A tryptophan sits on a loop of our target, next to a phenylalanine, with other loops nearby offering hydrophobic side chains, backbone groups and acidic residues. The protein is a HAD-superfamily hydrolase, subfamily IA, variant 3, from Nitrososphaerota, and we may be looking at just one domain of it.

Here is the target: MYAVWFVFEKNDAEYFTNIIQELSTKYNSQSFKPHITAYGLVDVDLEKLDKIVTNSIQGQKSFVIEKSKISYSDVFWKTLFVEFKPNEQLIRINKKLTEPLEYFSKYEFIPHASLIYKKMNQDEQQKLANSISIKDHFKVTGMWIQKFHEDIDKWNIVKKYAFS

And here is our starting point, a helical minibinder of 86 residues: QRALDANLSDSDAALDLLQLLQEMAERARDRGGDERAARRTFARNAERALRRIRHLRRRGTLSPRKARAILRILRRQMDEIFGNAQ

Predicted starting complex, target first:
């Protein structure tokens, strides 16, 4: 199964990576590359997915997104994450992915960037969410196709696309 | 926040199952070399995972495509823990 990711400009990716690495060290959890899932897990051939992603971003320029808040949940894959304010480019690209991909698998697009994957209690999550300071603006500069594995250390990037 | 089972989306149900499969695989590897006990524990948890998948499918919470993809992952884990899949 594959996922499609929005990815950040180098400095913003490094900014998130430092936070992810700090939290993964503190909580002894697996580290991962910073991203916003543009379309979730789909069981489709990579050649077909490549064409779909290429079409969804044709002529796309880099764009800025804005943090809304830091949130947490009891879902492992949404342990602690940054939410983003509505953005026209995120929504438009997701719609272009959804049209051909929903035949294979549905995905509810709520743009967010995870900071850690770790089972922890809600009190600890709340304290952590309140203690973290995140800057307000991030530049999205491309998309990646990620091959999913249930072991995060085995996540693999199979295609990369740069915006103008 | 999503509600458990009753109001899970297809994506949330899939992610819940994948987290369960990761925990089962880690637990099987951490049994300290007792292969028979590790295999028995994994087999019990795999049956629980299969019942969970059937439950979510009957409720319409989990799509057939995602269920098949998750079952392939579970089969791969079984092969890794019990030896070759050939």
């Amino acid at each position: 199964m594959y996922a499609v990711w929005f990815v950040f400009e180098k400095n913003d990716a490094e900014y998130f990576t430092n936070i992810i690495q700090e939290l993964s060290t503190k909580y002894n959890s697996q580290s991962f590359k910073p991203h916003i899932t543009a379309y979730g897990l789909v069981d489709v051939d990579l050649e077909k997915l490549d064409k779909i992603v290429t079409n969804s971003i044709q002529g796309q320029k880099s764009f800025v997104i804005e943090k809304s808040k830091i949130s947490y949940s009891d879902v492992f894959w949404k342990t602690l994450f940054v939410e983003f304010k509505p953005n026209e480019q995120l929504i438009r690209i997701n719609k272009k992915l959804t049209e051909p991909l929903e035949y294979f698998s549905k995905y509810e697009f709520i743009p967010h960037a995870s900071l850690i994957y770790k089972k922890m209690n809600q009190d600890e999550q709340q304290k952590l969410a309140n203690s973290i300071s995140i800057k307000d603006h991030f530049k999205v500069t491309g998309m990646w196709i990620q091959k999913f594995h249930e072991d995060i250390d085995k996540w693999n990037i199979v295609k990369k696309y740069a915006f103008s | 926040q999503r509600a458990l089972d009753a109001n899970l989306s297809d994506s949330d149900a899939a992610l819940d199952l994948l987290q369960l499969l990761q925990e089962m695989a880690e637990r099987a590897r951490d049994r300290g070399g007792d292969e028979r006990a590790a295999r028995r524990t994994f087999a019990r948890n795999a049956e629980r995972a299969l019942r969970r998948i059937r439950h979510l499918r009957r409720r319409g919470t989990l799509s057939p495509r995602k269920a098949r993809a998750i079952l392939r992952i579970l089969r791969r884990q079984m092969d890794e823990i019990f030896g070759n899949a050939q």

Every structure and outcome you will meet is computed, and none is measured. Mutations are always in the binder, and each step is built on, and compared with, the best design so far.

## Step 1

We begin with Q22G and K66L, which are predicted to stabilize the complex greatly. In helix 4, the lysine hydrogen-bonds to the target's S105 and K106; the leucine instead nestles against target M1, L41, V42 and S105. In helix 2, glycine gives up the glutamine's hold on target D151 and only grazes E150. The binder's S9 and D10 also gain contacts along target residues 105 to 107. Leucine plausibly suits this largely hydrophobic patch, though we cannot divide the credit. We keep both.

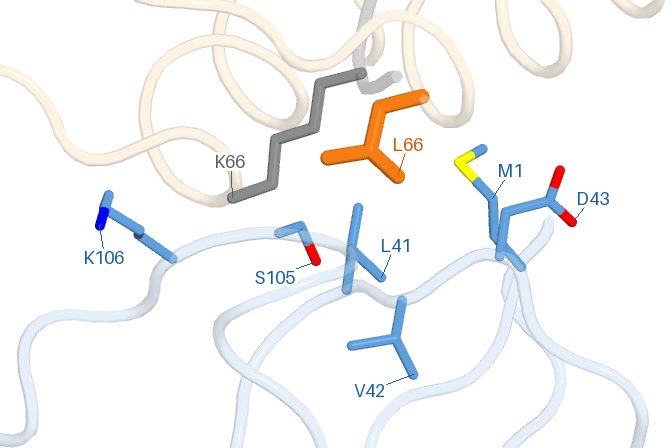
K66L beside target M1, L41, V42 and S105, with the old side chain gray, the new one orange and target residues blue. Each close-up shows one of several predicted models, with close polar atoms joined by dashes; the text counts only contacts that most of the models share.

## Step 2

Next come S11I, L18W and R72Y. Predicted affinity is far lower, and the binder has no reliable placement. Serine had a hydrogen bond to the backbone of target L41, leucine lay against target M1 and F148, and arginine paired with target D43. Losing the hydroxyl, adding bulk or removing the charge could each be responsible. We drop all three.

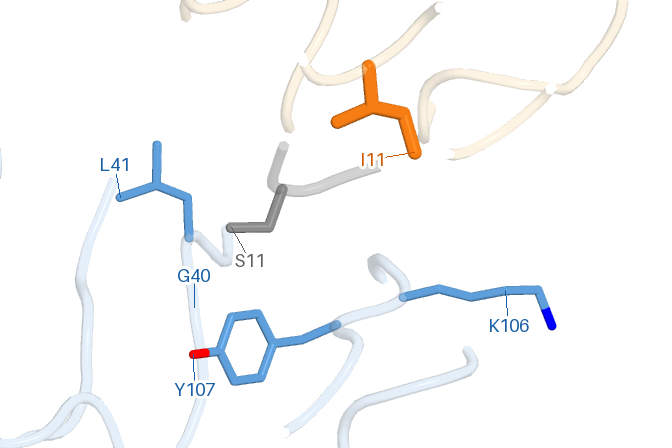
S11I, laid onto the earlier pose, near target G40, L41, K106 and Y107.

## Step 3

L18F with Q19H is predicted to be very harmful, so neither is kept. Phenylalanine retains target M1 and F148 and adds L41 and E150, while histidine, like glutamine, rests on target F76 and W77. The binder's L66 loses target V42, and its N-terminus finds new partners. These contacts do not explain so large a fall.

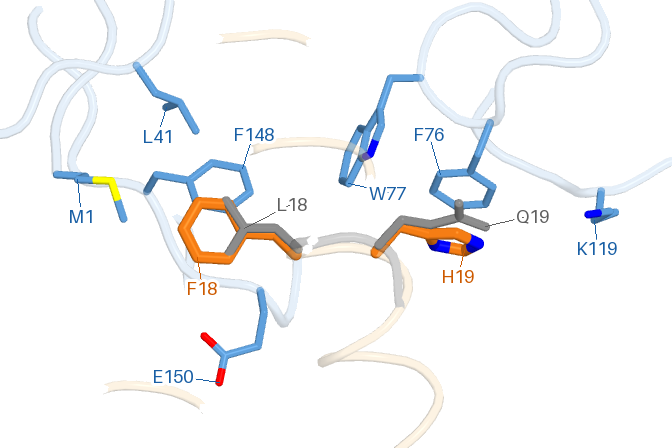
L18F and Q19H among target M1, L41, F76, W77 and F148.

## Step 4

Now we try L66E, A69Q and I73R, all in helix 4. They are predicted to destabilize the complex severely, leaving no dependable pose. Previously, binder residues 66 and 69 touched target M1, and 73 touched target E150. Putting larger or charged polar groups across this nonpolar face probably spoils its fit. We move on without them.

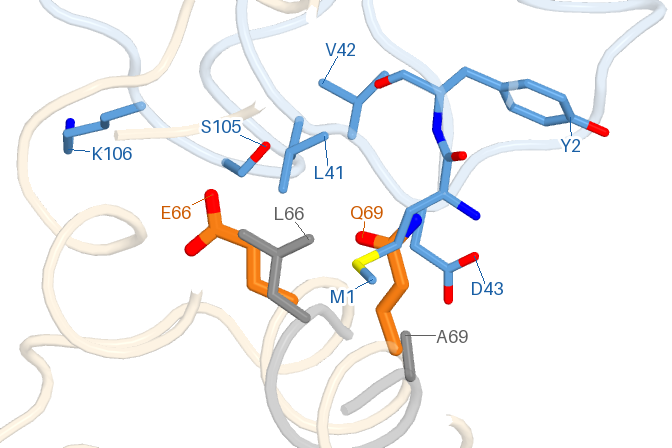
L66E and A69Q, laid onto the earlier pose, near target M1, L41, V42 and D43.

## Step 5

With S9A, L18R and E23R, predicted affinity is much lower, and we discard the set. No convincing pose emerges, so we reason from the old contacts. Serine leaned on target Y107. One arginine now brings charge to the hydrophobic spot by target M1 and F148, and the other replaces a salt bridge to target K119 with possible repulsion.

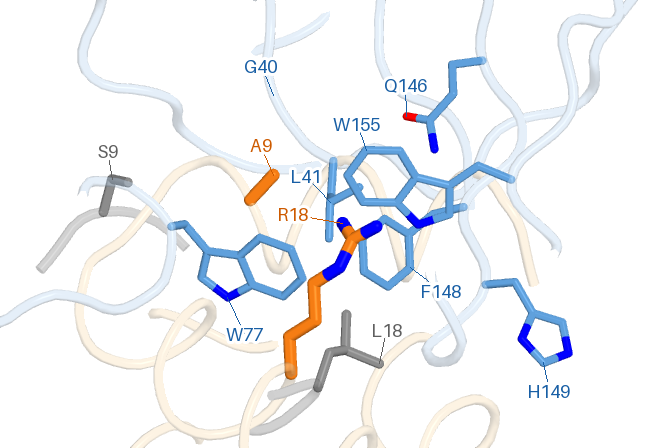
L18R and S9A, laid onto the earlier pose, with target L41, W77 and F148.

## Step 6

D12E, Q19H and I73T are predicted to be helpful, and we carry them forward. Glutamate stays near the like charge of target E108, histidine stays on target F76 and W77, and threonine only brushes target E150 and M1. A ring may suit those aromatic neighbours, but the contacts offer no clear explanation. Notice that Q19H also appears in step 3, with a different partner and the opposite outcome.

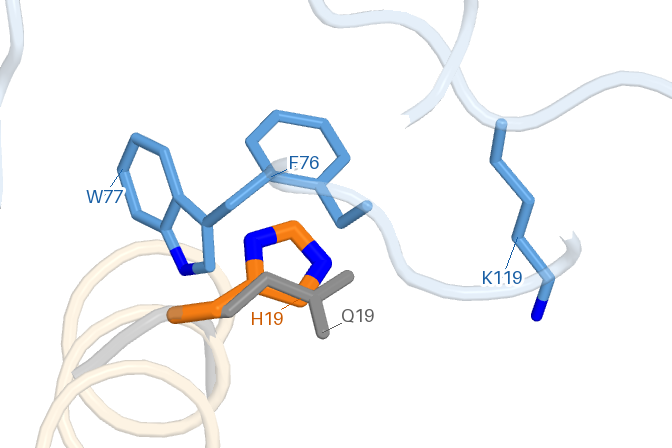
Q19H beside target F76, W77 and K119.

## Step 7

The pair L8P and S11Q is predicted to be harmful and is left behind. Binder position 8 makes no lasting contact either way. Glutamine keeps a hydrogen bond to the backbone of target L41 and adds one to S105, but the binder's S9 loses target Y107, and its D10 loses target S105 and a backbone pairing with K106. The longer side chain or the rigid proline may displace this stretch.

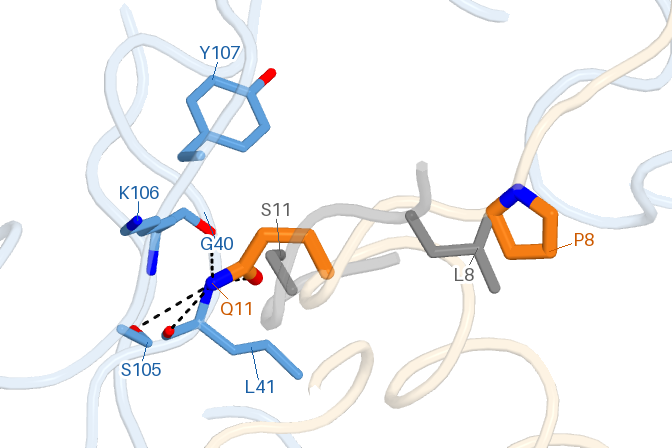
S11Q and L8P with target G40, L41, S105, K106 and Y107.

## Step 8

Q1N, D10E and L15M are predicted to be harmless but bring no gain, so we do not adopt them. Methionine matches leucine's contacts with target L41, W77 and F148. The binder's N-terminus pairs with the backbone of target I70 and Y72, while its residue 10 loses backbone pairing with target K106 and its L66 slips off target L41 and V42. Gains and losses may cancel.

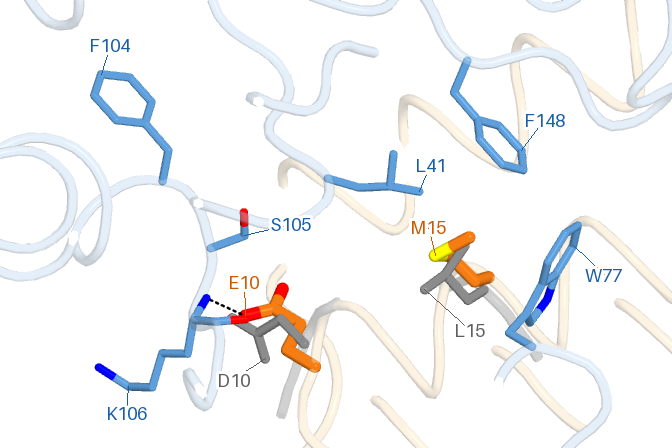
L15M and D10E near target L41, W77, S105, K106 and F148.

## Step 9

For L18M, R65K and R76K, predicted affinity is lower, and we keep none. Methionine preserves the contacts with target M1 and F148. In helix 4, however, K65 loses the hydrogen bond to the backbone of target D43, and K76 loses the salt bridge to target E150. Charge alone seems insufficient here; arginine's reach and broad hydrogen-bonding tip may matter.

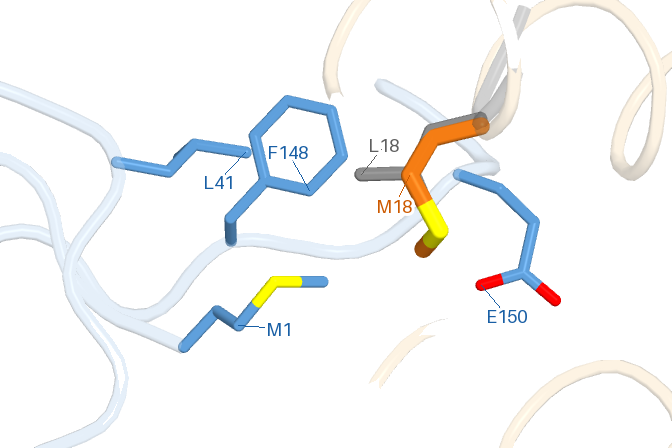
L18M among target M1, L41, F148 and E150.

## Step 10

Together, S9E, L15Y and R76Q are predicted to destabilize the complex strongly, and we set them aside. Binder position 9 leaves target Y107, and position 76 again loses target E150. Tyrosine keeps leucine's partners and reaches target G40, yet several binder contacts elsewhere disappear. Crowding by the ring could add to the cost of the missing salt bridge.

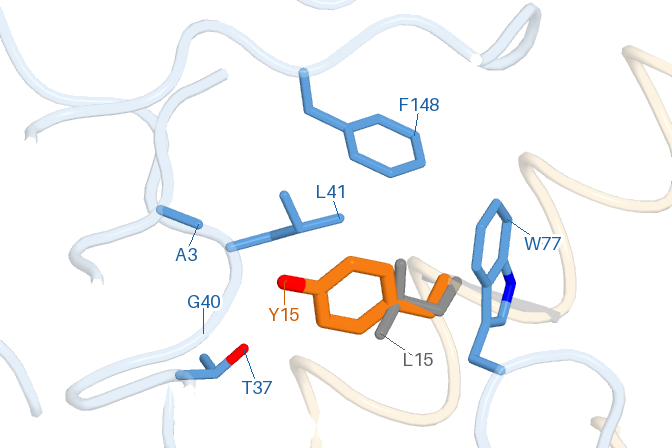
L15Y among target G40, L41, W77 and F148.

## Step 11

R2A, N7R and L15M are predicted to stabilize the complex, giving a new best design so far. Binder position 2 stays clear of the target, and methionine again matches leucine's contacts. In helix 1, R7 forms a salt bridge with target D74, where asparagine had no steady partner. That is the likeliest source of the gain, despite some contacts lost elsewhere, although it is not tested alone.

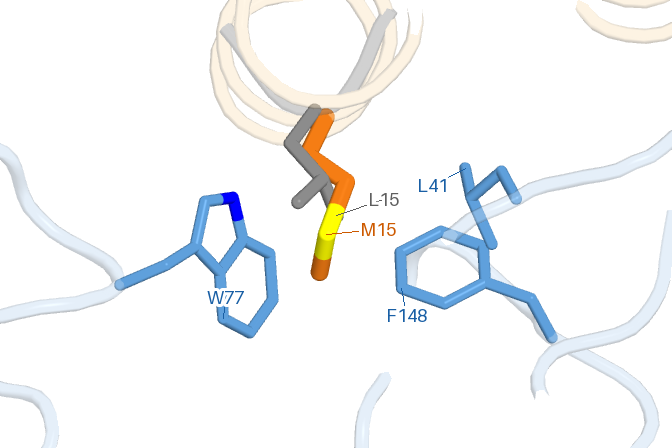
L15M against target L41, W77 and F148.

## Step 12

We turn to A14N, G22A and R72V, which are predicted to be very harmful and are dropped. The binder finds no trustworthy pose. Its A14 had no steady contact, and its G22 just skimmed target E150. Valine cannot replace arginine's salt bridge to target D43, a suspect shared with step 2, though the other mutations may contribute.

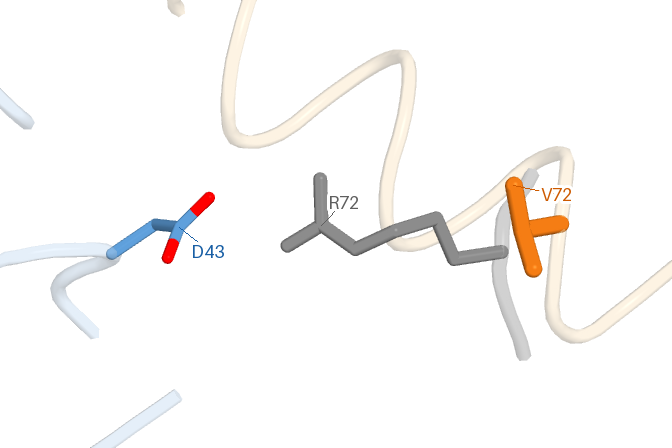
R72V, laid onto the earlier pose, near target D43.

## Step 13

L18F, E35R and T41Q leave predicted affinity about the same, and are not retained. The helix 3 positions, 35 and 41, stay away from the target. Phenylalanine again adds target L41 and E150, while the binder's L66 loses target M1 and its R76 loses target H149. So the ring can be accommodated, and step 3 cannot simply be blamed on its size.

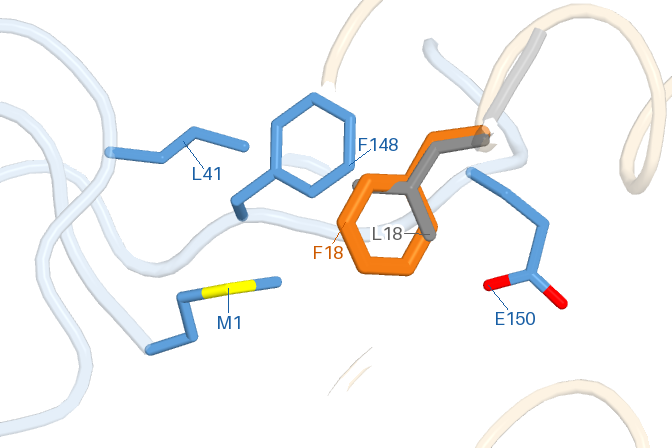
L18F among target M1, L41, F148 and E150.

## Step 14

D10M, L18F and Q77L are predicted to be neutral overall, so the best design so far stands. At binder positions 10 and 77, nonpolar contact replaces hydrogen bonds to target K106 and E150, respectively. Phenylalanine trades target M1 for L41, and the binder's S11 loses several contacts. The new packing may offset these losses.

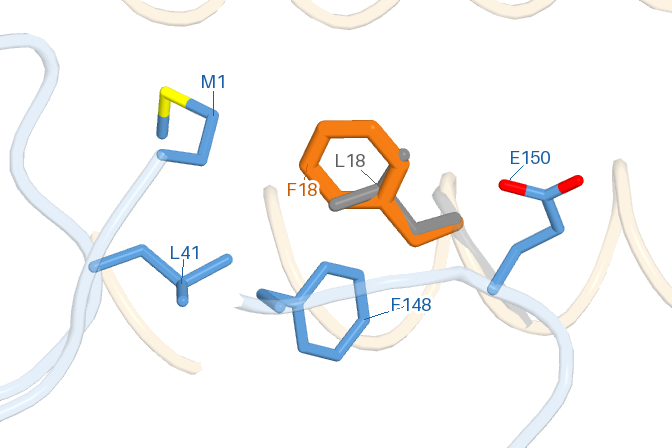
L18F with target M1, L41, F148 and E150.

## Step 15

D30A and I81L are predicted to be harmless, with no benefit, and are not kept. Neither position engages the target before or after, which fits the unchanged result.

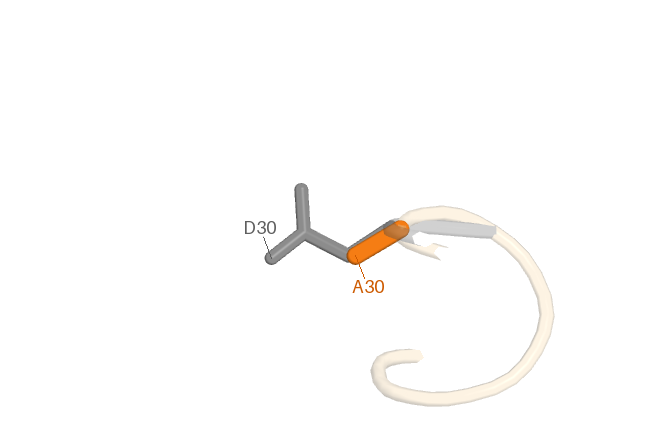
D30A, with no target residue close enough to draw.

## Step 16

With A14P, M15R and R65M, predicted affinity is far lower, the placement becomes uncertain, and we reject the set. Proline may distort helix 2. Arginine puts charge where methionine lay among target L41, W77 and F148, and M65 lacks the side-chain donor that bonded to the backbone of target D43. Any of these could be the cause.

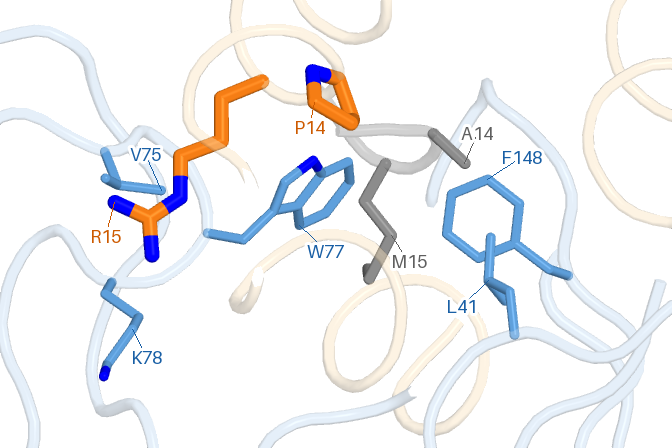
M15R and A14P, laid onto the earlier pose, near target L41, W77 and F148.

## What the target wants

The overall best comes from step 11 and carries R2A, N7R, D12E, L15M, Q19H, Q22G, K66L and I73T. Its modelled interface is confident, and its predicted affinity is far higher than at the start.

Here is its sequence: QAALDARLSDSEAAMDLLHLLGEMAERARDRGGDERAARRTFARNAERALRRIRHLRRRGTLSPRLARAILRTLRRQMDEIFGNAQ

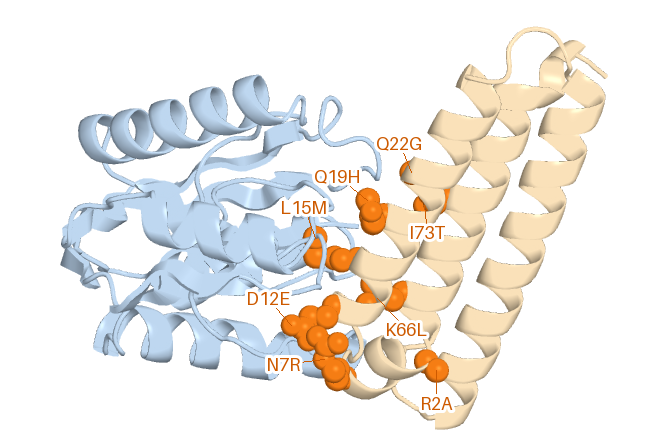
The final complex, with the target pale blue, the binder pale orange and side chains that differ from the start as orange spheres.

The predictions favor a hydrophobic centre: leucine or methionine at binder position 15 against target L41, W77 and F148, leucine at 18 by target M1 and F148, and leucine at 66 by target M1 and L41. Phenylalanine at 18 is sometimes tolerated. Histidine or glutamine at 19 covers target F76 and W77, and a small serine at 11 bonds to the target's backbone.

Around that centre, they favor binder arginines: 7 for target D74, 65 and 72 for target D43, and 76 for target E150. They disfavor sets that put charge at 15, 18 or 66, place tyrosine at 15 or tryptophan at 18, enlarge residue 11, or replace the helix 4 arginines at the interface, even with lysine. Because the mutations come in groups, treat each of these preferences as an inference.